Q: What is the target, and where does the binder sit?

A: It is a Bacillaceae sulfurtransferase, possibly one domain of it. The binder, a nanobody, sits against several strands and their neighboring loops. Nothing here has been made or tested; structures and binding effects alike are predictions.

Q: Numbering runs sequentially along each chain, without an antibody scheme.

The target: MNFFCGLAVIILFISIYRRYFPVMGVPRAQHNQANNSAVIVDVRDYTMSSNSPVEGSVDLPVAYLTRQFRDISEKQVHLIVSDKLERNLGVRILQHNGFTVVGYTCMK

The starting nanobody: QVQLQESGGGLEQPGGSLRLSCATSGVTGRIFEMGWYRQAPGKQRELVATFVGGVNIEYADFVEGRFTISRDNAKNTVYLQMNGLRPEDTAVYYCHALIIRGGRYLVNEYWGQGTQVTVSS

Predicted structure:
Amino acid sequence: MNFFCGLAVIILFISIYRRYFPVMGVPRAQHNQANNSAVIVDVRDYTMSSNSPVEGSVDLPVAYLTRQFRDISEKQVHLIVSDKLERNLGVRILQHNGFTVVGYTCMK
Amino acid sequence: QVQLQESGGGLEQPGGSLRLSCATSGVTGRIFEMGWYRQAPGKQRELVATFVGGVNIEYADFVEGRFTISRDNAKNTVYLQMNGLRPEDTAVYYCHALIIRGGRYLVNEYWGQGTQVTVSS
């Protein structure tokens, strides 16, 4: 009984940590390579992406990203995010699924 | 081929001013970001100021209102007006652009060669 309670607390802590602490090594821009190509993925919710559209982006809100990352045609991704939480979640989901996040842009 | 050419760097005293210019050529797509990064010796390259998504501007926190980014679309040139210079602003300043080609296609990243800004202590 105490073992399962302790395990549940540890799992909750790990989940909170993975959600709020940034994934290290994702720069604002890729500074070591010239002329790199990446696909732009906008992980903001549809309300924000409709109000401030990024032409040429794949619109994939973070809420749907785990189910629909296959719509991303390239493995190198530049993220459009609205805040640090969206960035951290988007980076974690994409890295788990074999993508490289080469940079991000914060809009609103 | 896309080229970014910086100019306007130099030596200045604390509290002084410099204006950096970045001219673009060879652009065949749409510019999504264009602005300035800097790199001091032994440090990682960091954002200074950039245009994002047309009219939006992002400044790094350390700018503290001292620098102003502007542009002249007729000349395809972006400027960085640097006022209130401090010794910690000493770095190589790089022009940076993200250019989108076609609809849901690739964004390409381009860097200039850099211009040295030195603020004496």
């Amino acid at each position: 009984m105490n073992f399962f309670c302790g395990l549940a607390v540890i799992i909750l802590f790990i989940s909170i940590y993975r959600r709020y602490f940034p994934v290290m090594g994702v720069p604002r821009a890729q500074h070591n390579q010239a002329n790199n190509s990446a696909v732009i993925v906008d992980v903001r919710d549809y309300t924000m992406s409709s109000n401030s559209p990024v032409e040429g982006s794949v619109d994939l809100p973070v809420a749907y990203l785990t189910r629909q990352f296959r719509d991303i045609s390239e493995k190198q991704v530049h993220l459009i995010v609205s805040d640090k939480l969206e960035r951290n979640l988007g980076v974690r989901i994409l890295q788990h699924n074999g993508f490289t996040v080469v940079g991000y842009t914060c809009m609103k | 081929q896309v080229q970014l050419q910086e100019s306007g760097g130099g030596l200045e005293q604390p509290g002084g001013s410099l204006r950096l210019s970045c001219a673009t050529s060879g652009v065949t797509g749409r510019i999504f970001e264009m602005g300035w990064y800097r790199q001091a010796p032994g440090k990682q390259r960091e954002l200074v100021a950039t245009f994002v998504g047309g009219v939006n501007i992002e400044y790094a926190d350390f700018v503290e209102g001292r620098f102003t980014i502007s542009r002249d679309n007729a000349k395809n040139t972006v400027y960085l007006q640097m006022n209130g210079l401090r010794p910690e602003d000493t770095a190589v300043y790089y022009c940076h652009a993200l250019i989108i080609r076609g609809g849901r296609y690739l964004v390409n990243e381009y860097w200039g060669q850099g211009t040295q800004v030195t603020v004496s202590s």

The first round is G103F/R104V, at binder CDR3 residues with no steady target contact. Does it weaken binding?

A: Yes, predicted binding is weaker, and the variant has no reliable pose. Either mutation could be responsible.

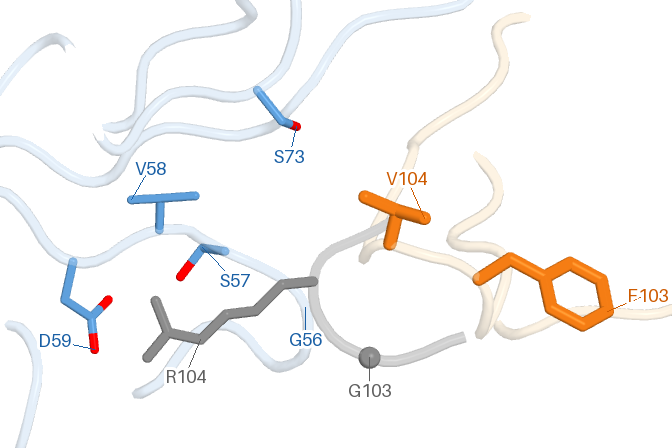
G103F/R104V overlaid on the starting pose near target Gly56 to Asp59 and Ser73, with old side chains gray, new ones orange and target residues blue. The close-ups each come from a single predicted structure, whose polar contacts are dashed; the description keeps to bonds found in a majority of the models.

Q: Is the binder improved by R104L alone, at that same unengaged arginine?

A: It appears not; predicted binding worsens and the pose is uncertain. Contacts don't explain it, though both hydrophobic replacements remove a positive charge that may matter.

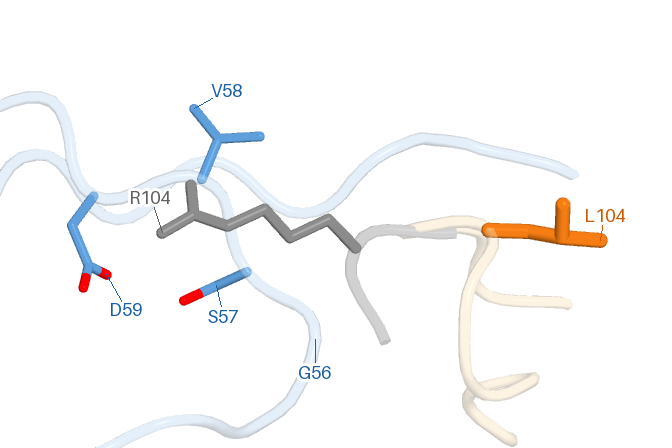
R104L overlaid on the starting pose near target Gly56 to Asp59.

Q: Binder Tyr110, in CDR3, rests against target Asn35. Would Y110F be preferred over the current lead?

A: No; neither is predicted to bind better. The phenylalanine makes no steady contact, suggesting that touch is dispensable.

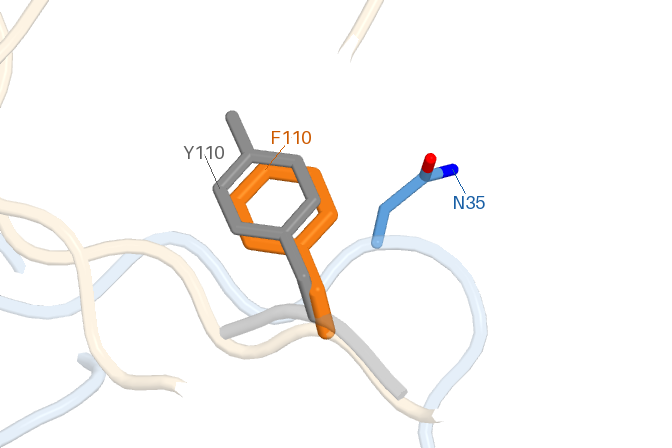
Y110F beside target Asn35.

Q: Binder Glu33, in CDR1, forms a salt bridge with target Arg28 and packs against and hydrogen-bonds to target Thr105. Binder Gly103 has no steady partner. Say whether E33D/G103F raises binding.

A: It doesn't; predicted binding falls sharply, with no dependable pose. Aspartate keeps the charge but may be too short to reach both partners, although G103F could share the blame.

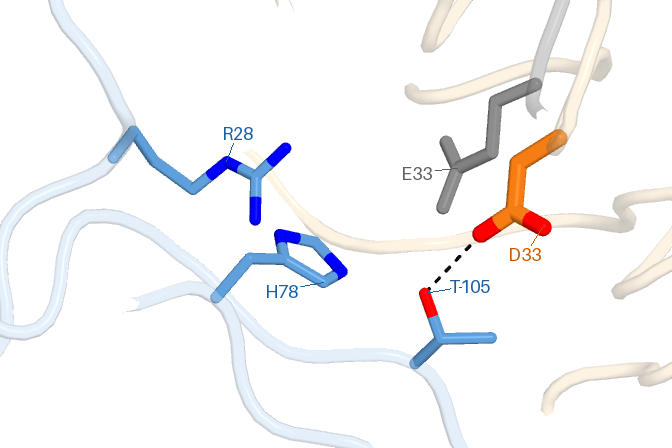
E33D with target Arg28, His78 and Thr105.

Q: Binder Gly102, in CDR3, also lacks steady contact. Is G102L enhancing, neutral or detrimental?

A: Neutral, by prediction. The leucine finds no partner either. Binder Arg30 stops packing on target Glu55 and binder Glu109 loses a backbone hydrogen bond to target Asn35, at no evident cost.

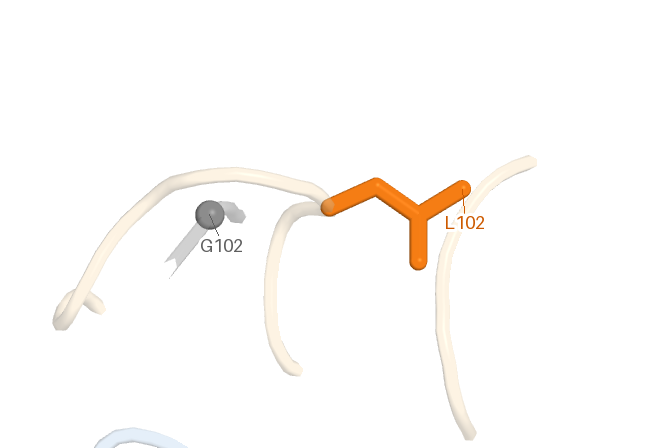
G102L, with no target residue near enough to draw.

Q: Binder Leu98, in CDR3, only grazes target His78. Does L98E make a weaker binder?

A: Yes, far weaker in the model, with no convincing pose. So light a contact doesn't explain that; the leucine may support the loop, or a charge may be costly to bury here.

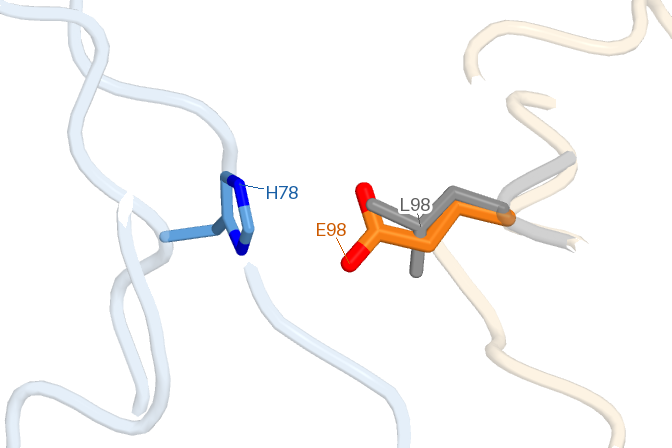
L98E overlaid on the starting pose beside target His78.

Q: Binder Val52, in CDR2, packs against target Thr105 and Met107, while binder Gly103 has no regular contact. Does V52Y/G103K improve things?

A: It appears not; computed binding worsens and the pose is unresolved. Tyrosine may crowd the space valine fills, but every variant replacing Gly103 has also fared worse, so the cause is unclear.

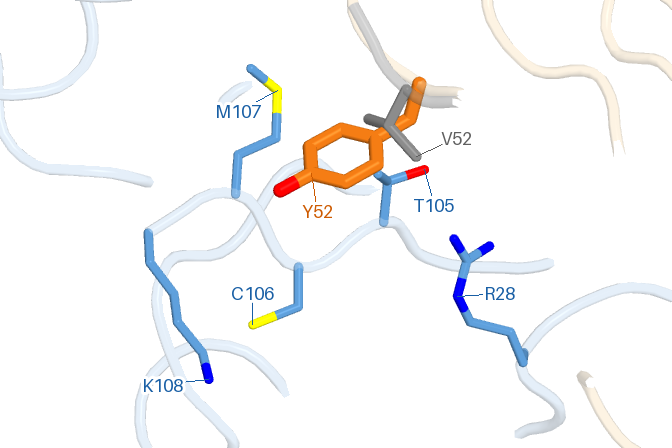
V52Y with target Arg28 and Thr105 to Lys108.

Q: Binder Gly53, in CDR2, makes no lasting contact. Would G53N be preferred over the current lead?

A: Yes, it is predicted to bind better and becomes the current lead. The asparagine hydrogen-bonds to the backbone of target Pro53 and packs on target Val54 and Met107. Filling that space apparently outweighs losing two binder-to-target links, the Arg30–Glu55 salt bridge and the Glu109–Asn35 backbone bond.

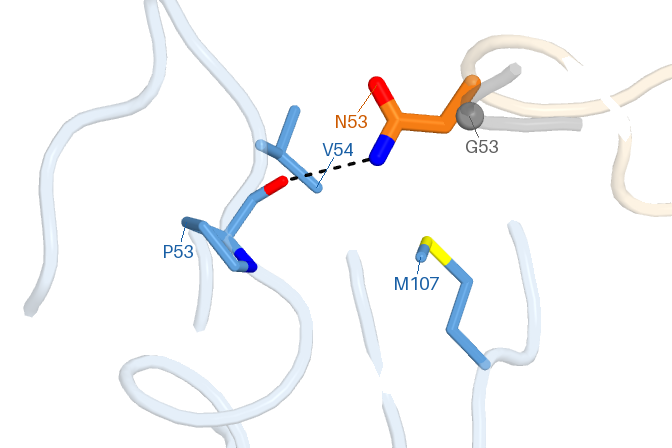
G53N with target Pro53, Val54 and Met107.

Q: Binder Phe32, in CDR1, lies against target Val54, Ile80 and Thr105. Say whether F32N raises binding.

A: It doesn't; it greatly lowers predicted binding and leaves no trustworthy pose. A small polar amide probably cannot cover this largely hydrophobic patch as the ring does.

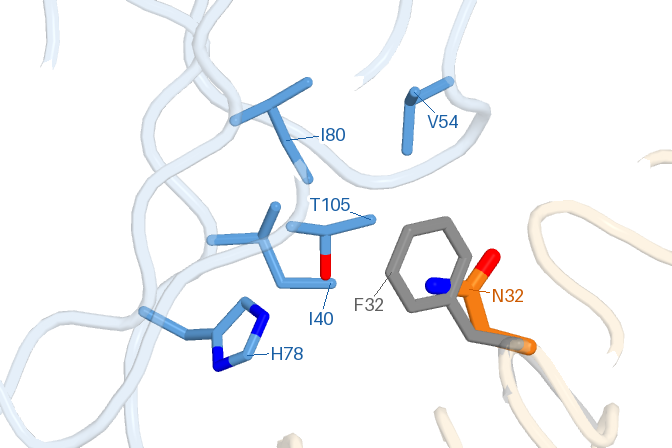
F32N overlaid on the lead's pose among target Ile40, Val54, Ile80 and Thr105.

Q: Binder Tyr105, in CDR3, shares a backbone hydrogen bond with target Ile40 and packs on target Gly56, Ser57 and Val58. How would you classify Y105K?

A: Enhancing, by prediction, so it is carried forward. The lysine keeps only the Gly56 contact, while binder Glu33 regains packing on target Thr105. These contacts don't readily explain the gain, though a positive charge may suit the area around target Glu55.

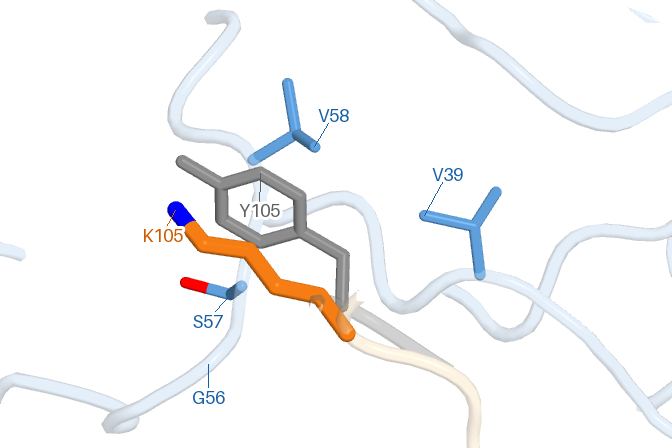
Y105K with target Val39 and Gly56 to Val58.

Q: Binder Phe32 now touches target Val54, Ile80, Thr105 and Met107, and binder Leu106, in CDR3, touches target Val39. Does F32Y/L106K weaken binding?

A: Yes, severely in the prediction, and no pose is credible. Both mutations bring polar groups to hydrophobic contacts, a plausible cause, but their effects cannot be separated.

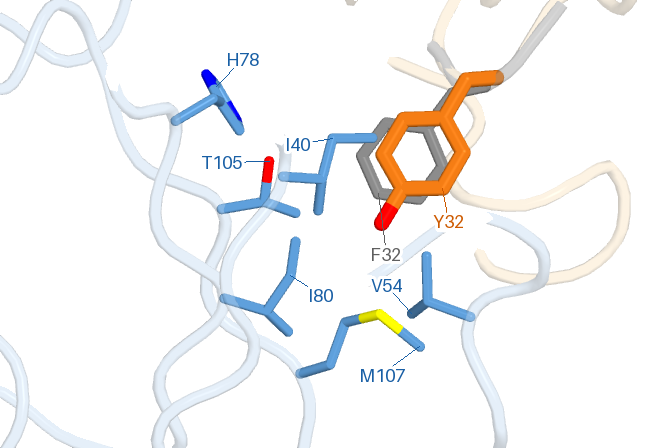
F32Y overlaid on the lead's pose among target Val54, Ile80, Thr105 and Met107.

Q: Binder Glu33 holds target Arg28 and Thr105, and binder Asn108, in CDR3, packs against and hydrogen-bonds to target Ser37. Is E33H/N108Q an improvement?

A: It appears not; predicted binding is much worse, without a reliable pose. Histidine lacks the negative charge that pairs with Arg28, and glutamine may overreach Ser37. Either could contribute.

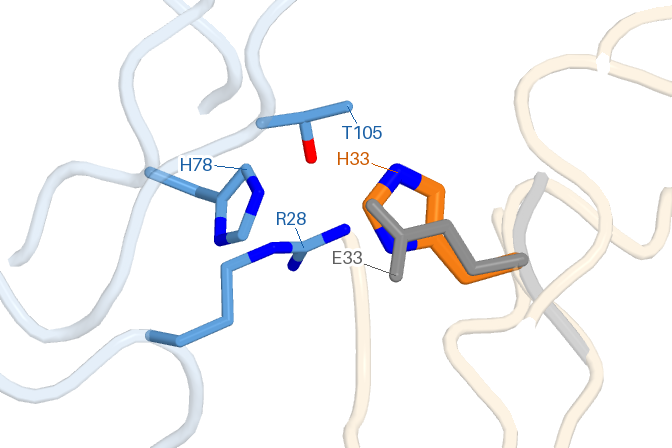
E33H overlaid on the lead's pose with target Arg28, His78 and Thr105.

Q: Binder Val107, in CDR3, makes a backbone hydrogen bond with target Ala38 and packs on it and target Ile40. Would V107L be preferred?

A: Yes, its modelled binding is better, making it the current lead. Leucine keeps the backbone bond and Ile40 contact, trading Ala38 packing for target His78. Its longer reach probably fills the space better. Binder Arg30 also recovers its salt bridge with target Glu55.

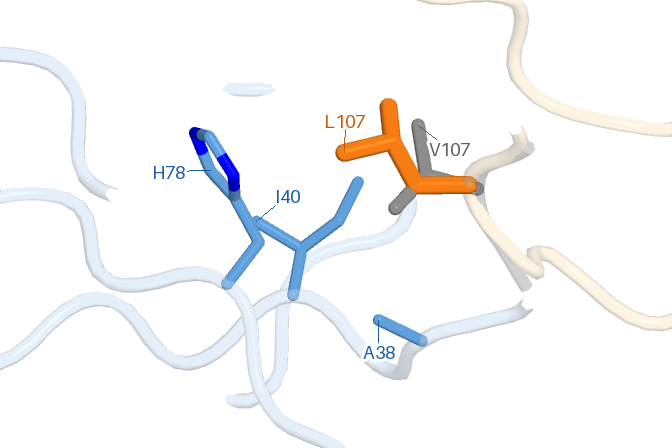
V107L with target Ala38, Ile40 and His78.

Q: In the binder's CDR3, Arg101 brushes target Ser37, and Leu106 packs on target Ser37 and Val39. Say whether R101K/L106D raises binding.

A: It doesn't; predicted binding drops steeply and the pose is uncertain. Arginine to lysine is conservative, so suspicion falls on placing a charge against Val39, though neither variant changing Leu106 isolates it.

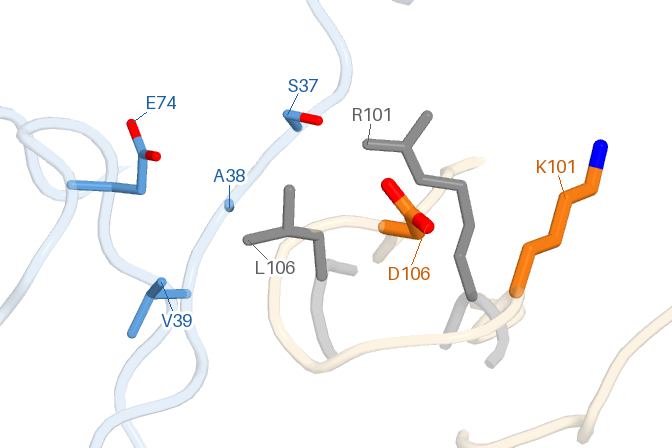
R101K/L106D with target Ser37 to Val39 and Glu74.

Q: Binder His96, at the base of CDR3, leans on target Ala29. Is H96S enhancing, neutral or detrimental?

A: Detrimental, in the model. Serine makes no steady contact, probably because it is too short to reach Ala29.

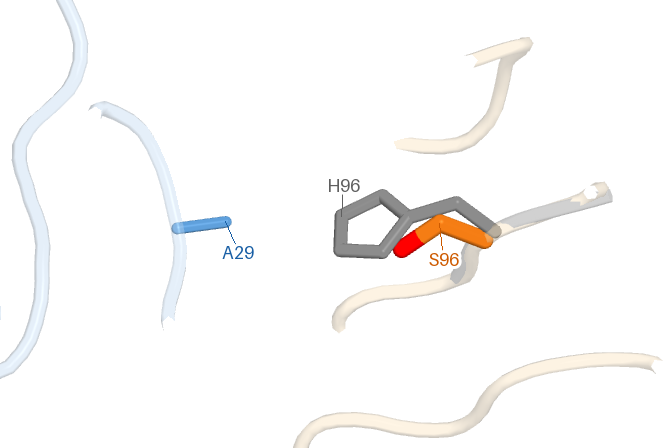
H96S beside target Ala29.

Q: Binder Asn56, in CDR2, has no steady contact, and binder Arg101 just skims target Ser37. Does N56Q/R101E make a weaker binder?

A: Not weaker; it is predicted to be stronger, and both mutations are kept. The longer Gln56 hydrogen-bonds to the backbone of target Cys106, while Glu101 has no steady partner. Target Glu55 gains packing from binder Ile100 and Lys105 and a salt bridge with that lysine, but its backbone loses a hydrogen bond to binder Arg30. The new contacts may explain the gain, though neither mutation can be credited alone.

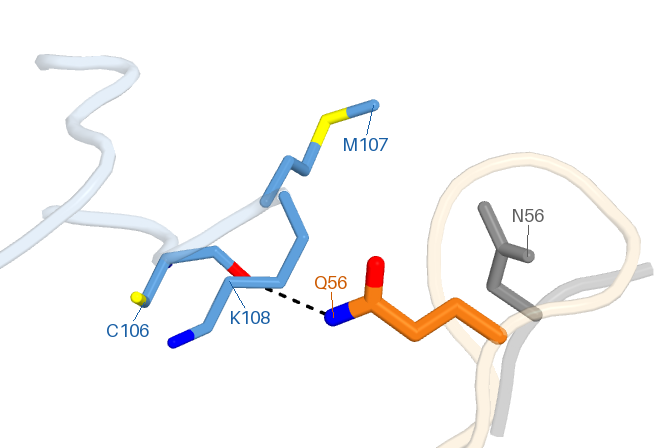
N56Q with target Cys106, Met107 and Lys108.

Q: Binder Arg30, in CDR1, now hardly meets target Glu55. Is the binder improved by R30S?

A: It appears not; predicted binding is about level, so the current lead stays. Serine hydrogen-bonds to Glu55, which may add little with binder Lys105 already engaging it.

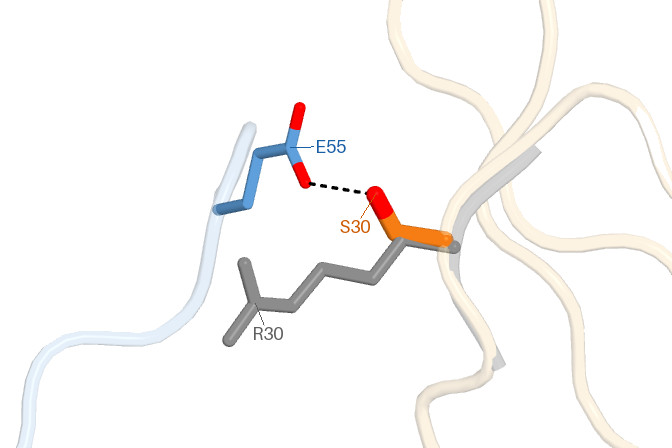
R30S beside target Glu55.

Q: Which design comes out best overall?

A: The one carrying G53N/N56Q/R101E/Y105K/V107L. Its predicted binding is far better than the starting design's, and its modelled interface is confident.

Its sequence: QVQLQESGGGLEQPGGSLRLSCATSGVTGRIFEMGWYRQAPGKQRELVATFVNGVQIEYADFVEGRFTISRDNAKNTVYLQMNGLRPEDTAVYYCHALIIEGGRKLLNEYWGQGTQVTVSS

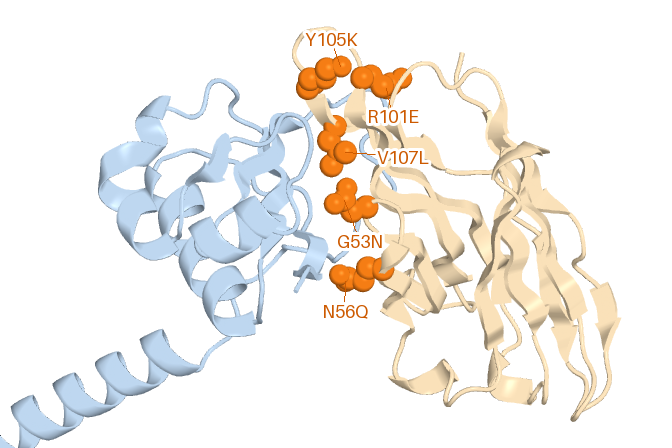
The final complex, with the target pale blue, the binder pale orange and side chains that differ from the start as orange spheres.

Q: What does this target want from a binder?

A: The predictions favor hydrophobic contacts bordered by matched charges. Binder Phe32 covers target Val54, Ile80, Thr105 and Met107, with binder Val52 alongside. Binder Leu106 packs on target Val39, and binder Leu107 on target Ile40 and His78 while its backbone bonds to target Ala38.

Around these, binder Glu33 and Glu58 pair with target Arg28, binder Lys105 with target Glu55, and binder Arg104 with target Glu74. Amides at binder positions 53 and 56 reach the target's backbone, and binder His96 rests on target Ala29.

The predictions argue against asparagine at binder position 32, glutamate at 98, serine at 96 and leucine at 104. With less certainty, since the mutations come in pairs, they discourage replacing binder Glu33 or Gly103, enlarging Val52, or putting a charge at 106. Binder positions 30, 102 and 110 tolerate the substitutions tried, with no predicted gain.